Biochemist: A cysteine sits on a loop of this site, among aromatic side chains. The target is a bacterial pyridoxamine 5'-phosphate oxidase N-terminal domain-containing protein.

Its sequence: MATWGEFARVAPVLAAEGRRLFYQYGVGLGFLATVRADGGPRLHPMCPVIDEGGLYAFIVPSPKRDDLRRDGRYAMHAFTPEQVDDEFYVTGRARVVTDSVRRAALKAAYHAPVPDDHELFEFEIQQCMLAKYERRGQWPPAYTKWADGASS

The starting 70-residue minibinder: HSLFFQMLLKAKMSKDAFVRILAIFPDDFMTEAQQQRAKELVEQGDKEGAVTLVEDAIRARGENVDDVTN

Here is the predicted structure of the unmutated complex.
């Protein structure tokens, strides 16, 4: 798996398009899917944060946080654009960021106060997909898929 | 407001998009009257009032706002 920063280094155009779609409304907005204890899916809206190094989110004590702590598998999809049909999603594994310096830096740069009980998770990338429409409503789009490479 | 709703209030989106996003939450926990009132508040430019109404509806069902967002 790759961090967002590693992903952006090897696929900079794709990463830029993904960031644009996550931030299309001026703040990070997306849907997060997690795995429940019974193996079923959980889905809810959330606010990702992307810096040069990683894809993150501050996550409140909740069933979705328990899901990620137990089983880090996730999928994350950008919100639907207003004027185009473009889509972007990532899959991979999430983990708690224990580095207090990194947490403090992301908290200080955030668009809203982050309560102390919110844990910072980093979402590592296994796969992503961009669907880009040249014209709205003209299916199929141009698909770009990326997966973290096999062993070097 | 929860972290998600605070961020949503800062988002640059049309009134129509804002209403559609709030509609994610009114499955079984908002009446038709509450949904209509939230739409009216957004149309009047009172996005914060609409968010408060949605949060109150979630709480009135005994749900935790934080469990259904962020």
């Amino acid at each position: 798996m790759a961090t967002w920063g590693e992903f952006a280094r090897v696929a900079p155009v794709l990463a830029a398009e993904g960031r644009r779609l996550f931030y299309q409304y001026g703040v990070g907005l997306g849907f997060l899917a997690t795995v429940r204890a019974d193996g079923g899916p959980r889905l809810h809206p959330m606010c990702p944060v992307i810096d040069e190094g990683g894809l993150y989110a501050f996550i409140v004590p909740s069933p979705k946080r328990d899901d990620l702590r137990r089983d880090g598998r996730y999928a994350m999809h950008a919100f639907t654009p207003e004027q185009v049909d473009d889509e972007f999603y990532v899959t991979g594994r999430a983990r708690v960021v224990t580095d207090s310096v990194r947490r403090a830096a992301l908290k200080a740069a955030y668009h809203a106060p982050v309560p102390d009980d919110h844990e910072l998770f980093e979402f590592e990338i296994q796969q992503c997909m961009l669907a880009k429409y040249e014209r709205r409503g003209q299916w199929p789009p141009a698909y770009t898929k990326w997966a973290d490479g096999a062993s070097s | 407001h929860s972290l998600f709703f605070q961020m949503l209030l800062k988002a640059k989106m049309s009134k129509d998009a804002f209403v559609r996003i709030l509609a994610i939450f009114p499955d079984d926990f908002m009446t038709e009257a509450q949904q209509q009132r939230a739409k009216e508040l957004v149309e009047q430019g009172d996005k914060e009032g609409a968010v408060t109404l949605v949060e109150d509806a979630i709480r009135a069902r005994g749900e935790n706002v934080d469990d259904v967002t962020n």

How are swaps in the binder judged?

Structural biologist: Structures and outcomes alike are computed, not measured. Each mutant is compared with the current lead, initially the starting design.

Biochemist: What about Met7Trp, Ile24Leu and Asn70Thr?

Structural biologist: Met7, in the binder's first helix, touches target Val27, Cys47, Tyr110 and His111. Ile24, in the second, meets target Phe31, and the terminal Asn70 hydrogen-bonds to the backbone of target Pro45, Cys47 and Phe58. The mutant ranks far worse, with no reliable placement. Tryptophan may be too bulky, though any swap could be responsible.

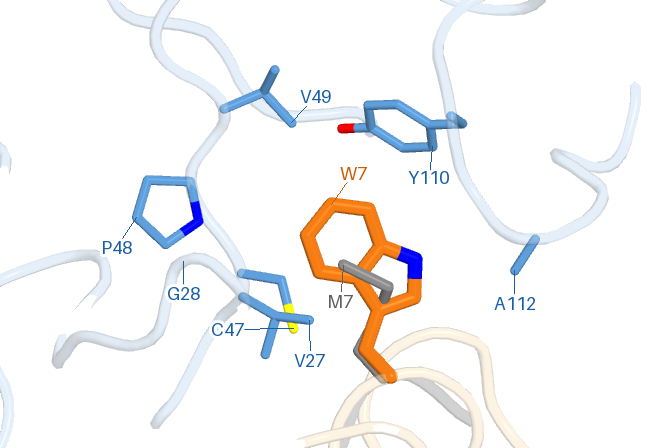
Met7Trp near target Val27, Cys47 and Tyr110, with the old side chain gray, the new one orange and target residues blue. Throughout, dashed lines are the polar contacts of just the one model drawn; the text counts only contacts that most of the models share.

Biochemist: And Leu3Ala, Lys10Phe and Asp66Asn?

Structural biologist: First-helix Leu3 and Lys10 rest against target Tyr110 and His111 respectively. Asp66, in the binder's tail, contacts target Val60 and Lys64. The combination is predicted to be very damaging, and its position is uncertain. Alanine may be too short to cover the tyrosine.

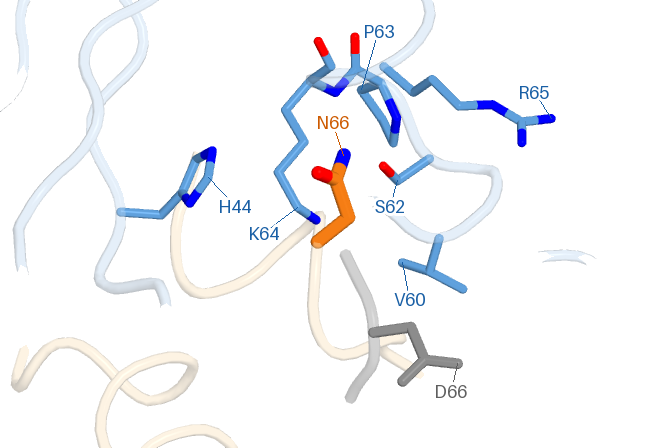
Asp66Asn, overlaid on the earlier pose, near target Val60 and Lys64.

Biochemist: What do Leu8Tyr, Met13His and Thr69Gln do?

Structural biologist: First-helix Leu8 grazes target Leu29, Met13 in the following loop lies on target Tyr25, and Thr69 in the tail has a backbone hydrogen bond with target Lys64. This ranks much worse, without a dependable structure. Histidine might suit the tyrosine less than flexible, nonpolar methionine.

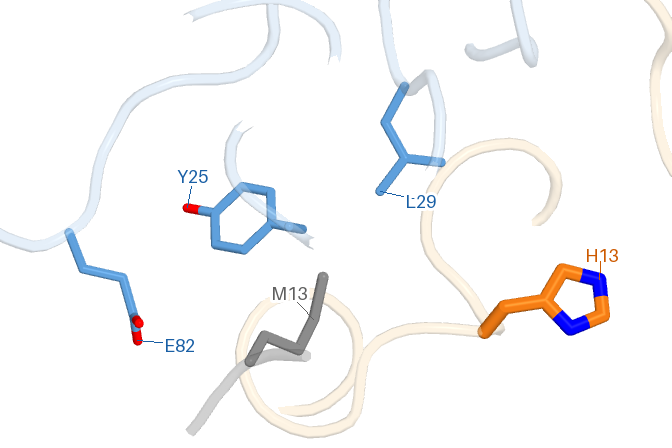
Met13His, overlaid on the earlier pose, near target Tyr25 and Leu29.

Biochemist: Suppose Thr69Gln is paired with Lys12Trp.

Structural biologist: Binder Lys12, in that loop, bonds backbone to backbone with target Tyr25, while Thr69 bonds to target Lys64. The pair is predicted to be very harmful, and no clear placement emerges. Both contacts involve backbone, so they don't readily explain the loss.

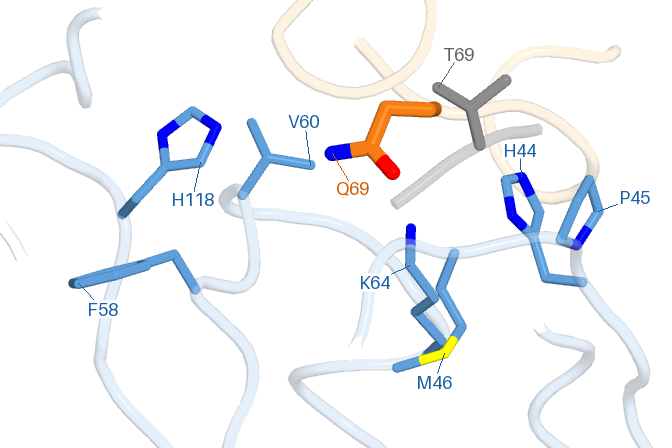
Thr69Gln near target His44, Val60 and Lys64.

Biochemist: How about Phe4Ile with Ala11Leu?

Structural biologist: First-helix Phe4 nestles among target Pro45, Met46, Cys47 and Phe79. Ala11, in the loop, skims target Tyr25, Val27 and Leu29. The mutant ranks far worse and has no trustworthy pose. Branched isoleucine may fill the ring's space poorly.

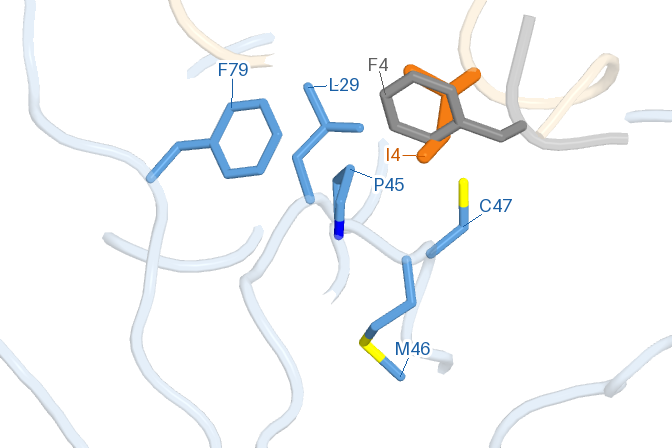
Phe4Ile near target Pro45, Met46, Cys47 and Phe79.

Biochemist: And Met7Asn with Asp66Asn?

Structural biologist: Met7 fills the space by target Cys47, Tyr110 and His111, and Asp66 meets target Val60 and Lys64. These swaps are predicted to be tolerated, with little change. Asn7 hydrogen-bonds to that tyrosine and histidine, perhaps replacing lost packing. Asn66 keeps the old contacts, so the charge there looks dispensable.

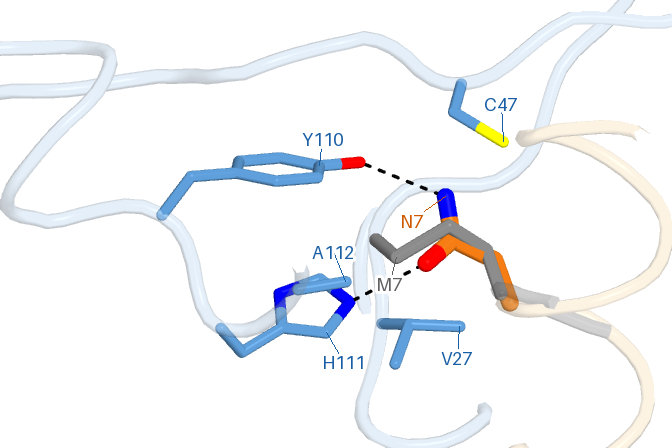
Met7Asn near target Cys47, Tyr110 and His111.

Biochemist: What happens with Met13Lys, Ser14Gln and Ala17Glu?

Structural biologist: Met13 lies on target Tyr25. Its loop neighbour Ser14 hydrogen-bonds to target Glu82, which second-helix Ala17 also touches. The set is predicted to be severely damaging, with no credible placement. A glutamate beside Glu82 could be repelled, and glutamine may overshoot serine's bond.

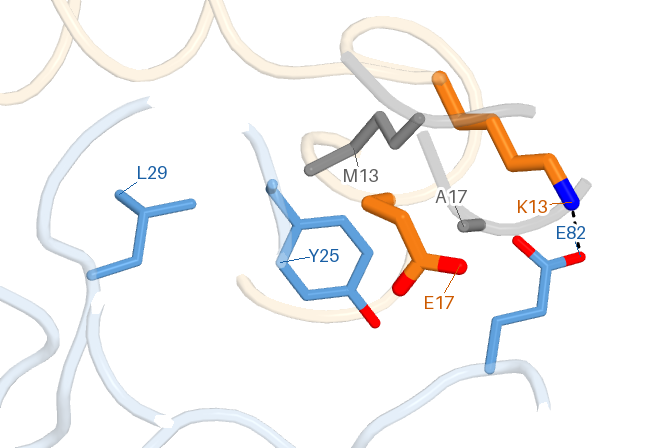
Ala17Glu and Met13Lys near target Tyr25, Leu29 and Glu82.

Biochemist: Take Leu3Gln, Ala11Met and Arg20Lys.

Structural biologist: Leu3 covers target Tyr110, Ala11 lightly brushes the target, and second-helix Arg20 has no lasting contact. This ranks worse. Gln3 bonds to the backbone of target Pro113, and Met11 settles on target Tyr25, Val27 and Leu29. But packing on Tyr110 goes, as do Phe4's contact with target Phe79 and Lys10's with target His111. Those losses may outweigh the gains.

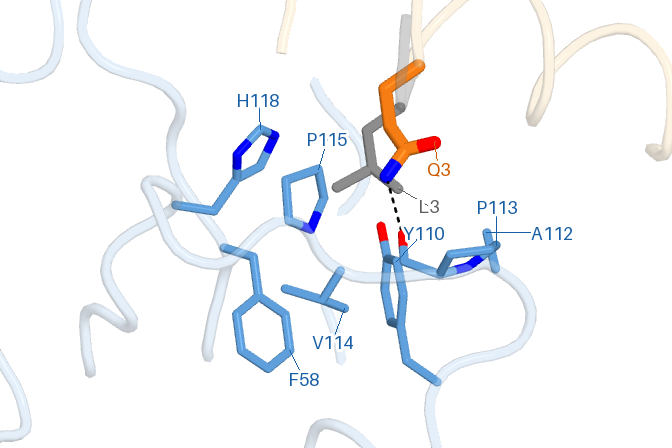
Leu3Gln near target Tyr110, Pro113 and His118.

Biochemist: What of Phe4Met, Met7Val and Ile21Phe?

Structural biologist: Phe4 and Met7 flank target Cys47, and second-helix Ile21 touches target Phe79. The trio is predicted to be harmless, ranking about level. Val7 and Phe21 keep their predecessors' partners, while Met4 retains target Pro45 and Cys47. Staying nonpolar probably preserves enough packing.

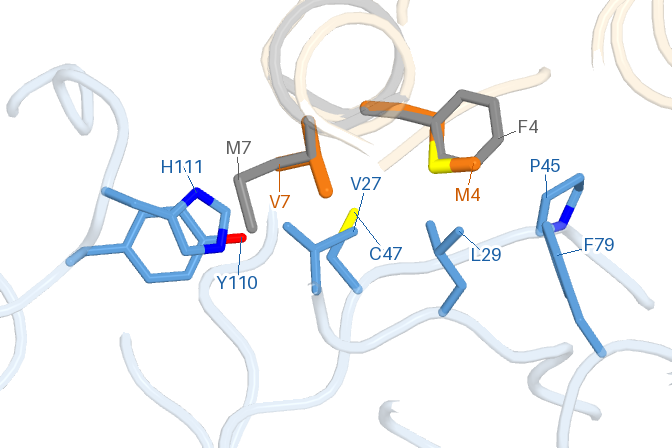
Met7Val and Phe4Met near target Pro45, Cys47 and Tyr110.

Biochemist: And Lys12Asp with Asn70Trp?

Structural biologist: Lys12 bonds to target Tyr25, and Asn70 to target backbone around Cys47. The ranking hardly moves. Asp12 keeps the backbone bond despite the reversed charge. Trp70 only brushes target Leu43, and binder Thr69 releases target Lys64, suggesting that the tail's tip is not essential.

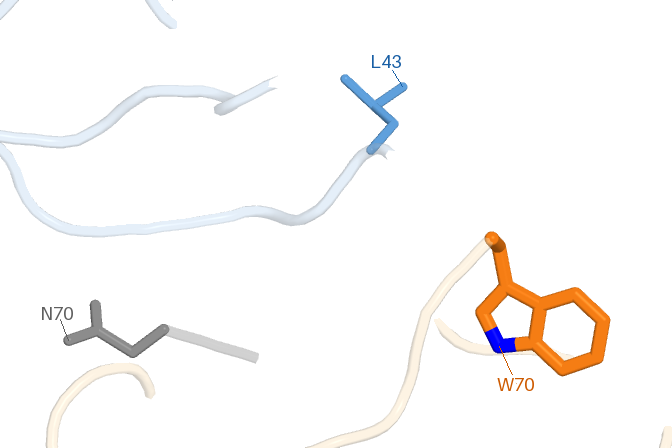
Asn70Trp near target Leu43, with the old binder overlaid on the new pose.

Biochemist: Consider Leu3Trp and Ser14Ala.

Structural biologist: Leu3 leans on target Tyr110, and Ser14 bonds to target Glu82. Together the swaps are predicted to be very harmful, leaving the placement unresolved. Alanine lacks serine's hydroxyl and tryptophan may crowd the tyrosine, but their effects can't be separated.

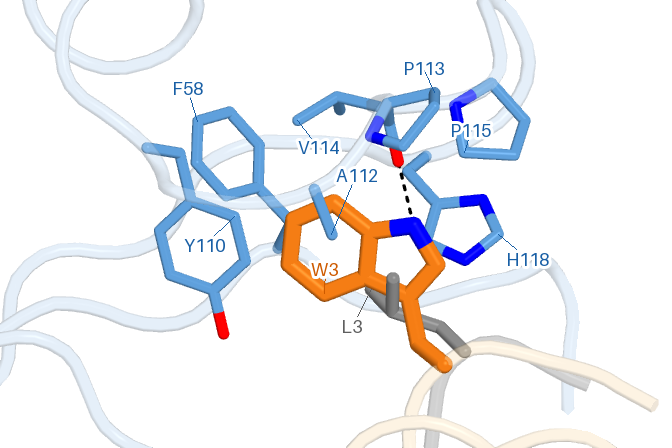
Leu3Trp near target Tyr110, Pro113 and His118.

Biochemist: How do Gln6Ile, Ser14Asn and Phe25Tyr fare?

Structural biologist: First-helix Gln6 grazes target Ala112 and Pro113, Ser14 engages target Glu82, and second-helix Phe25 sits on target Pro45. The mutant ranks far worse, with no convincing pose. Glutamine, alanine and asparagine at 14 all accompany large losses, hinting that serine's short hydroxyl matters.

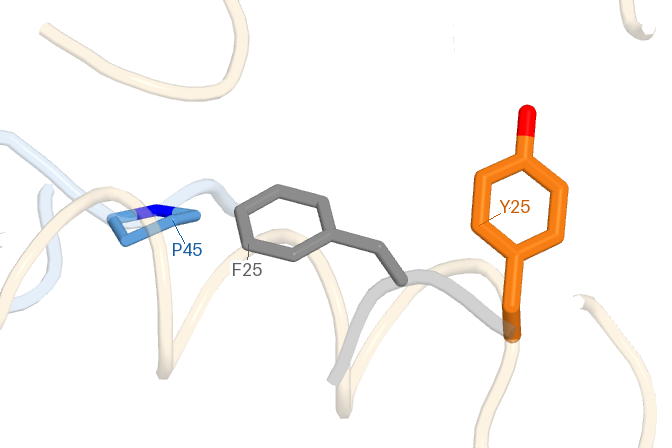
Phe25Tyr, overlaid on the earlier pose, near target Pro45.

Biochemist: What about Leu3Asn, Phe4Gln and Lys12Glu?

Structural biologist: Leu3 and Phe4 cover target Tyr110 and the patch around Cys47, while Lys12 bonds to target Tyr25. The change is predicted to be highly damaging, and the geometry is unreliable. Since position 12 accepts an acid in another mutant, losing the nonpolar pair seems the likelier cause.

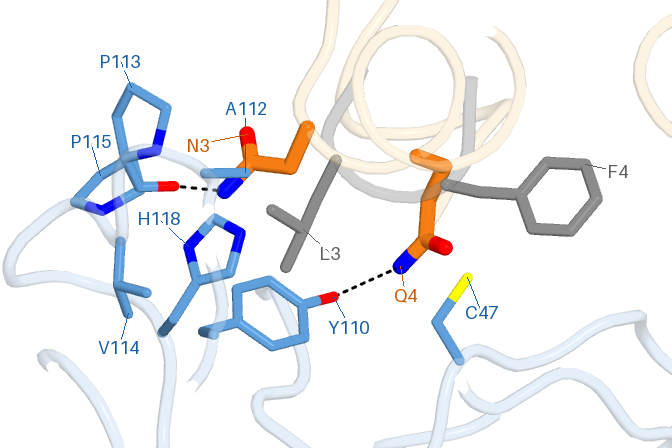
Phe4Gln and Leu3Asn near target Cys47, Tyr110 and Pro113.

Biochemist: And Met7Ser, Asp66Glu and Asp67Glu?

Structural biologist: Met7 touches target Tyr110 and His111 among others, and the tail aspartates meet target Val60, Pro63 and Lys64. These are predicted to be tolerated, without a gain. Ser7 hydrogen-bonds to the tyrosine and histidine, apparently compensating as asparagine does. Glu66 keeps its contacts, and Glu67 adds target Ser62 and Lys64.

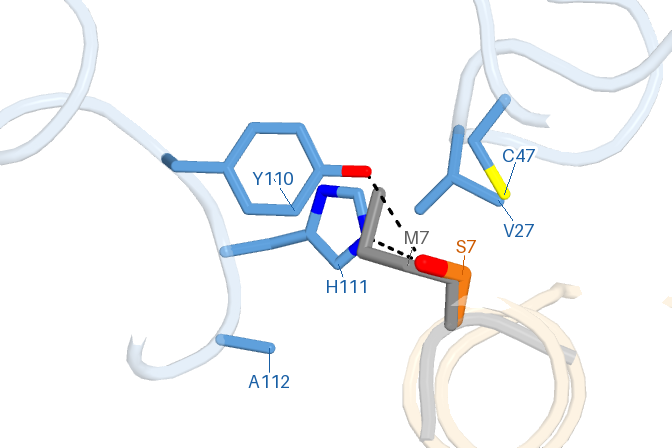
Met7Ser near target Cys47, Tyr110 and His111.

Biochemist: What comes of Phe4Trp, Gln6Phe and Asn70Ala?

Structural biologist: Phe4 sits between target Pro45 and Phe79, Gln6 skims target Ala112, and Asn70 bonds to target backbone. This ranks much worse, and no pose is dependable. Given that Asn70's bonds can be spared, crowding by the larger residues at 4 or 6 is plausible.

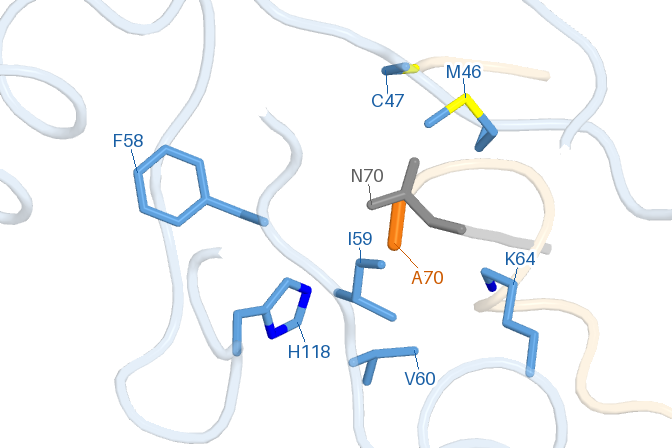
Asn70Ala near target Met46, Cys47 and Phe58.

Biochemist: Suppose Met7Ser joins Lys12Asp and Thr69Asp.

Structural biologist: Met7 reaches target His111 and its neighbours, while Lys12 and Thr69 make backbone bonds with target Tyr25 and Lys64. The set is predicted to be harmless, leaving the rank about unchanged. Ser7 bonds to His111, and Asp12 holds Tyr25. Asp69 trades Lys64 for a salt bridge with target Arg42, perhaps offsetting bonds that binder Asn70 loses.

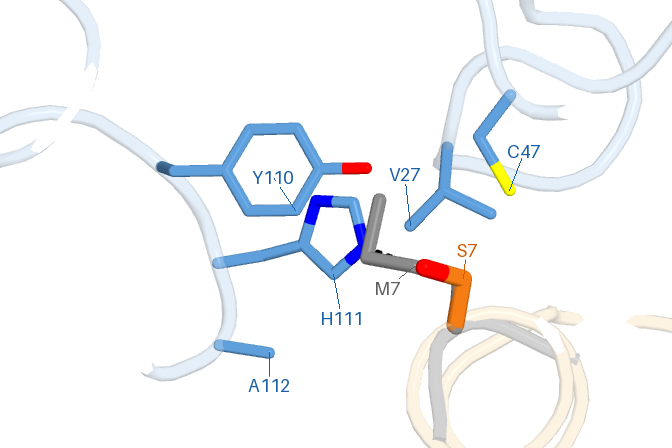
Met7Ser near target Val27, Tyr110 and His111.

Biochemist: How about Pro26Phe, Glu48Lys and Val68Tyr?

Structural biologist: Second-helix Pro26 and fourth-helix Glu48 have no persistent target contact, and Val68 in the tail brushes target His44 and Pro45. The mutant ranks better and becomes the current lead. Phe26 grazes Pro45, Tyr68 stays as peripheral as valine, and Lys48 makes no steady contact. Binder Phe25 takes over target Phe31 from Ile24, and Asp67 gains a backbone bond with His44, while Asn70 loses its bond with Pro45. The second helix and tail may settle more favorably, but no single swap can be credited.

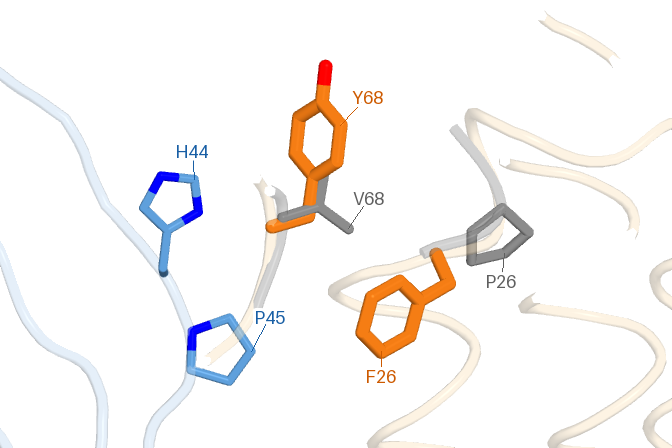
Val68Tyr and Pro26Phe near target His44 and Pro45.

Biochemist: On that background, what do His1Arg and Glu43Arg do?

Structural biologist: Neither the binder's N-terminal His1 nor third-helix Glu43 steadily touches the target. The pair is predicted to be advantageous and joins the current lead. The arginines also lack steady contacts. Binder Phe4 gains target Leu29, Ile24 reclaims target Phe31 from Phe25, and Gln6 leaves target Ala112. Added positive charge might help indirectly, but the contacts don't explain the gain.

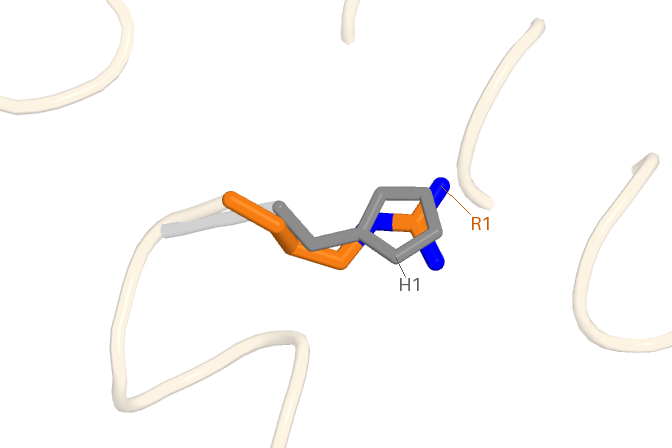
His1Arg, with no target residue close enough to be drawn.

Biochemist: And Met7Ala, Met13Trp and Asp67Trp?

Structural biologist: Met7 spans target Val27, Cys47, Tyr110 and His111, Met13 lies on target Tyr25, and Asp67 on target Pro63. Against the current lead, this ranks far worse. Ala7 keeps only His111. Trp13 adds target Leu29 and Trp67 adds target Ser62, but binder Ser14 loses its backbone bond with target Glu82. Alanine offers neither much packing nor a side-chain hydrogen bond, and Trp13 may displace the loop.

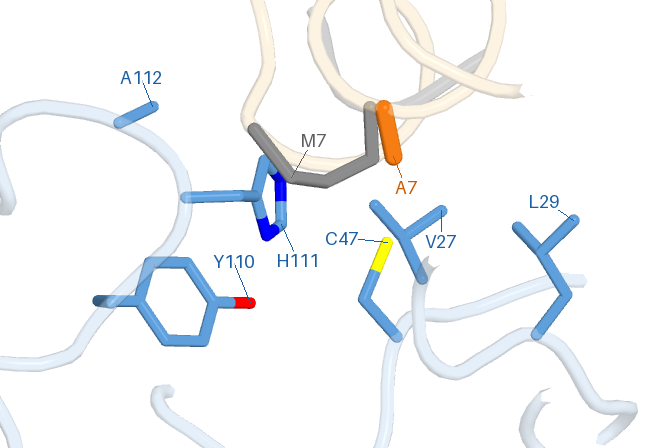
Met7Ala near target Val27, Cys47, Tyr110 and His111.

Biochemist: Which design is best overall?

Structural biologist: The one carrying His1Arg, Pro26Phe, Glu43Arg, Glu48Lys and Val68Tyr. It ranks far better than the start, with a confidently predicted interface.

Its sequence: RSLFFQMLLKAKMSKDAFVRILAIFFDDFMTEAQQQRAKELVRQGDKKGAVTLVEDAIRARGENVDDYTN

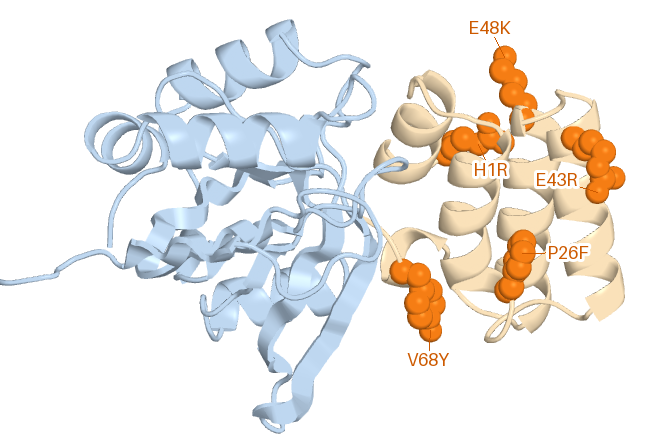
The whole final complex, target pale blue and binder pale orange, with side chains that differ from the start as orange spheres.

Biochemist: What does this target want from a binder?

Structural biologist: The predictions favor nonpolar first-helix residues: leucine at 3 against target Tyr110, and phenylalanine or methionine at 4 by target Pro45 and Cys47. Position 7 accepts methionine or valine for packing, or serine or asparagine for hydrogen bonding around target His111. In the loop, they favor a backbone bond from 12 and methionine at 13 on target Tyr25, then serine at 14 and alanine at 17 beside target Glu82. Nonpolar residues at 21 and 24 cover target Phe79 and Phe31. The tail along target Val60 to Lys64 is more forgiving, and the gains come with peripheral aromatics and added positive charge away from the interface.

The predictions disfavor tryptophan at 3, 4 or 7, polar residues at 3 or 4, alanine at 7, replacing Met13 or Ser14, an acid at 17 and glutamine at 69. Every mutant combines swaps, so each preference remains an inference.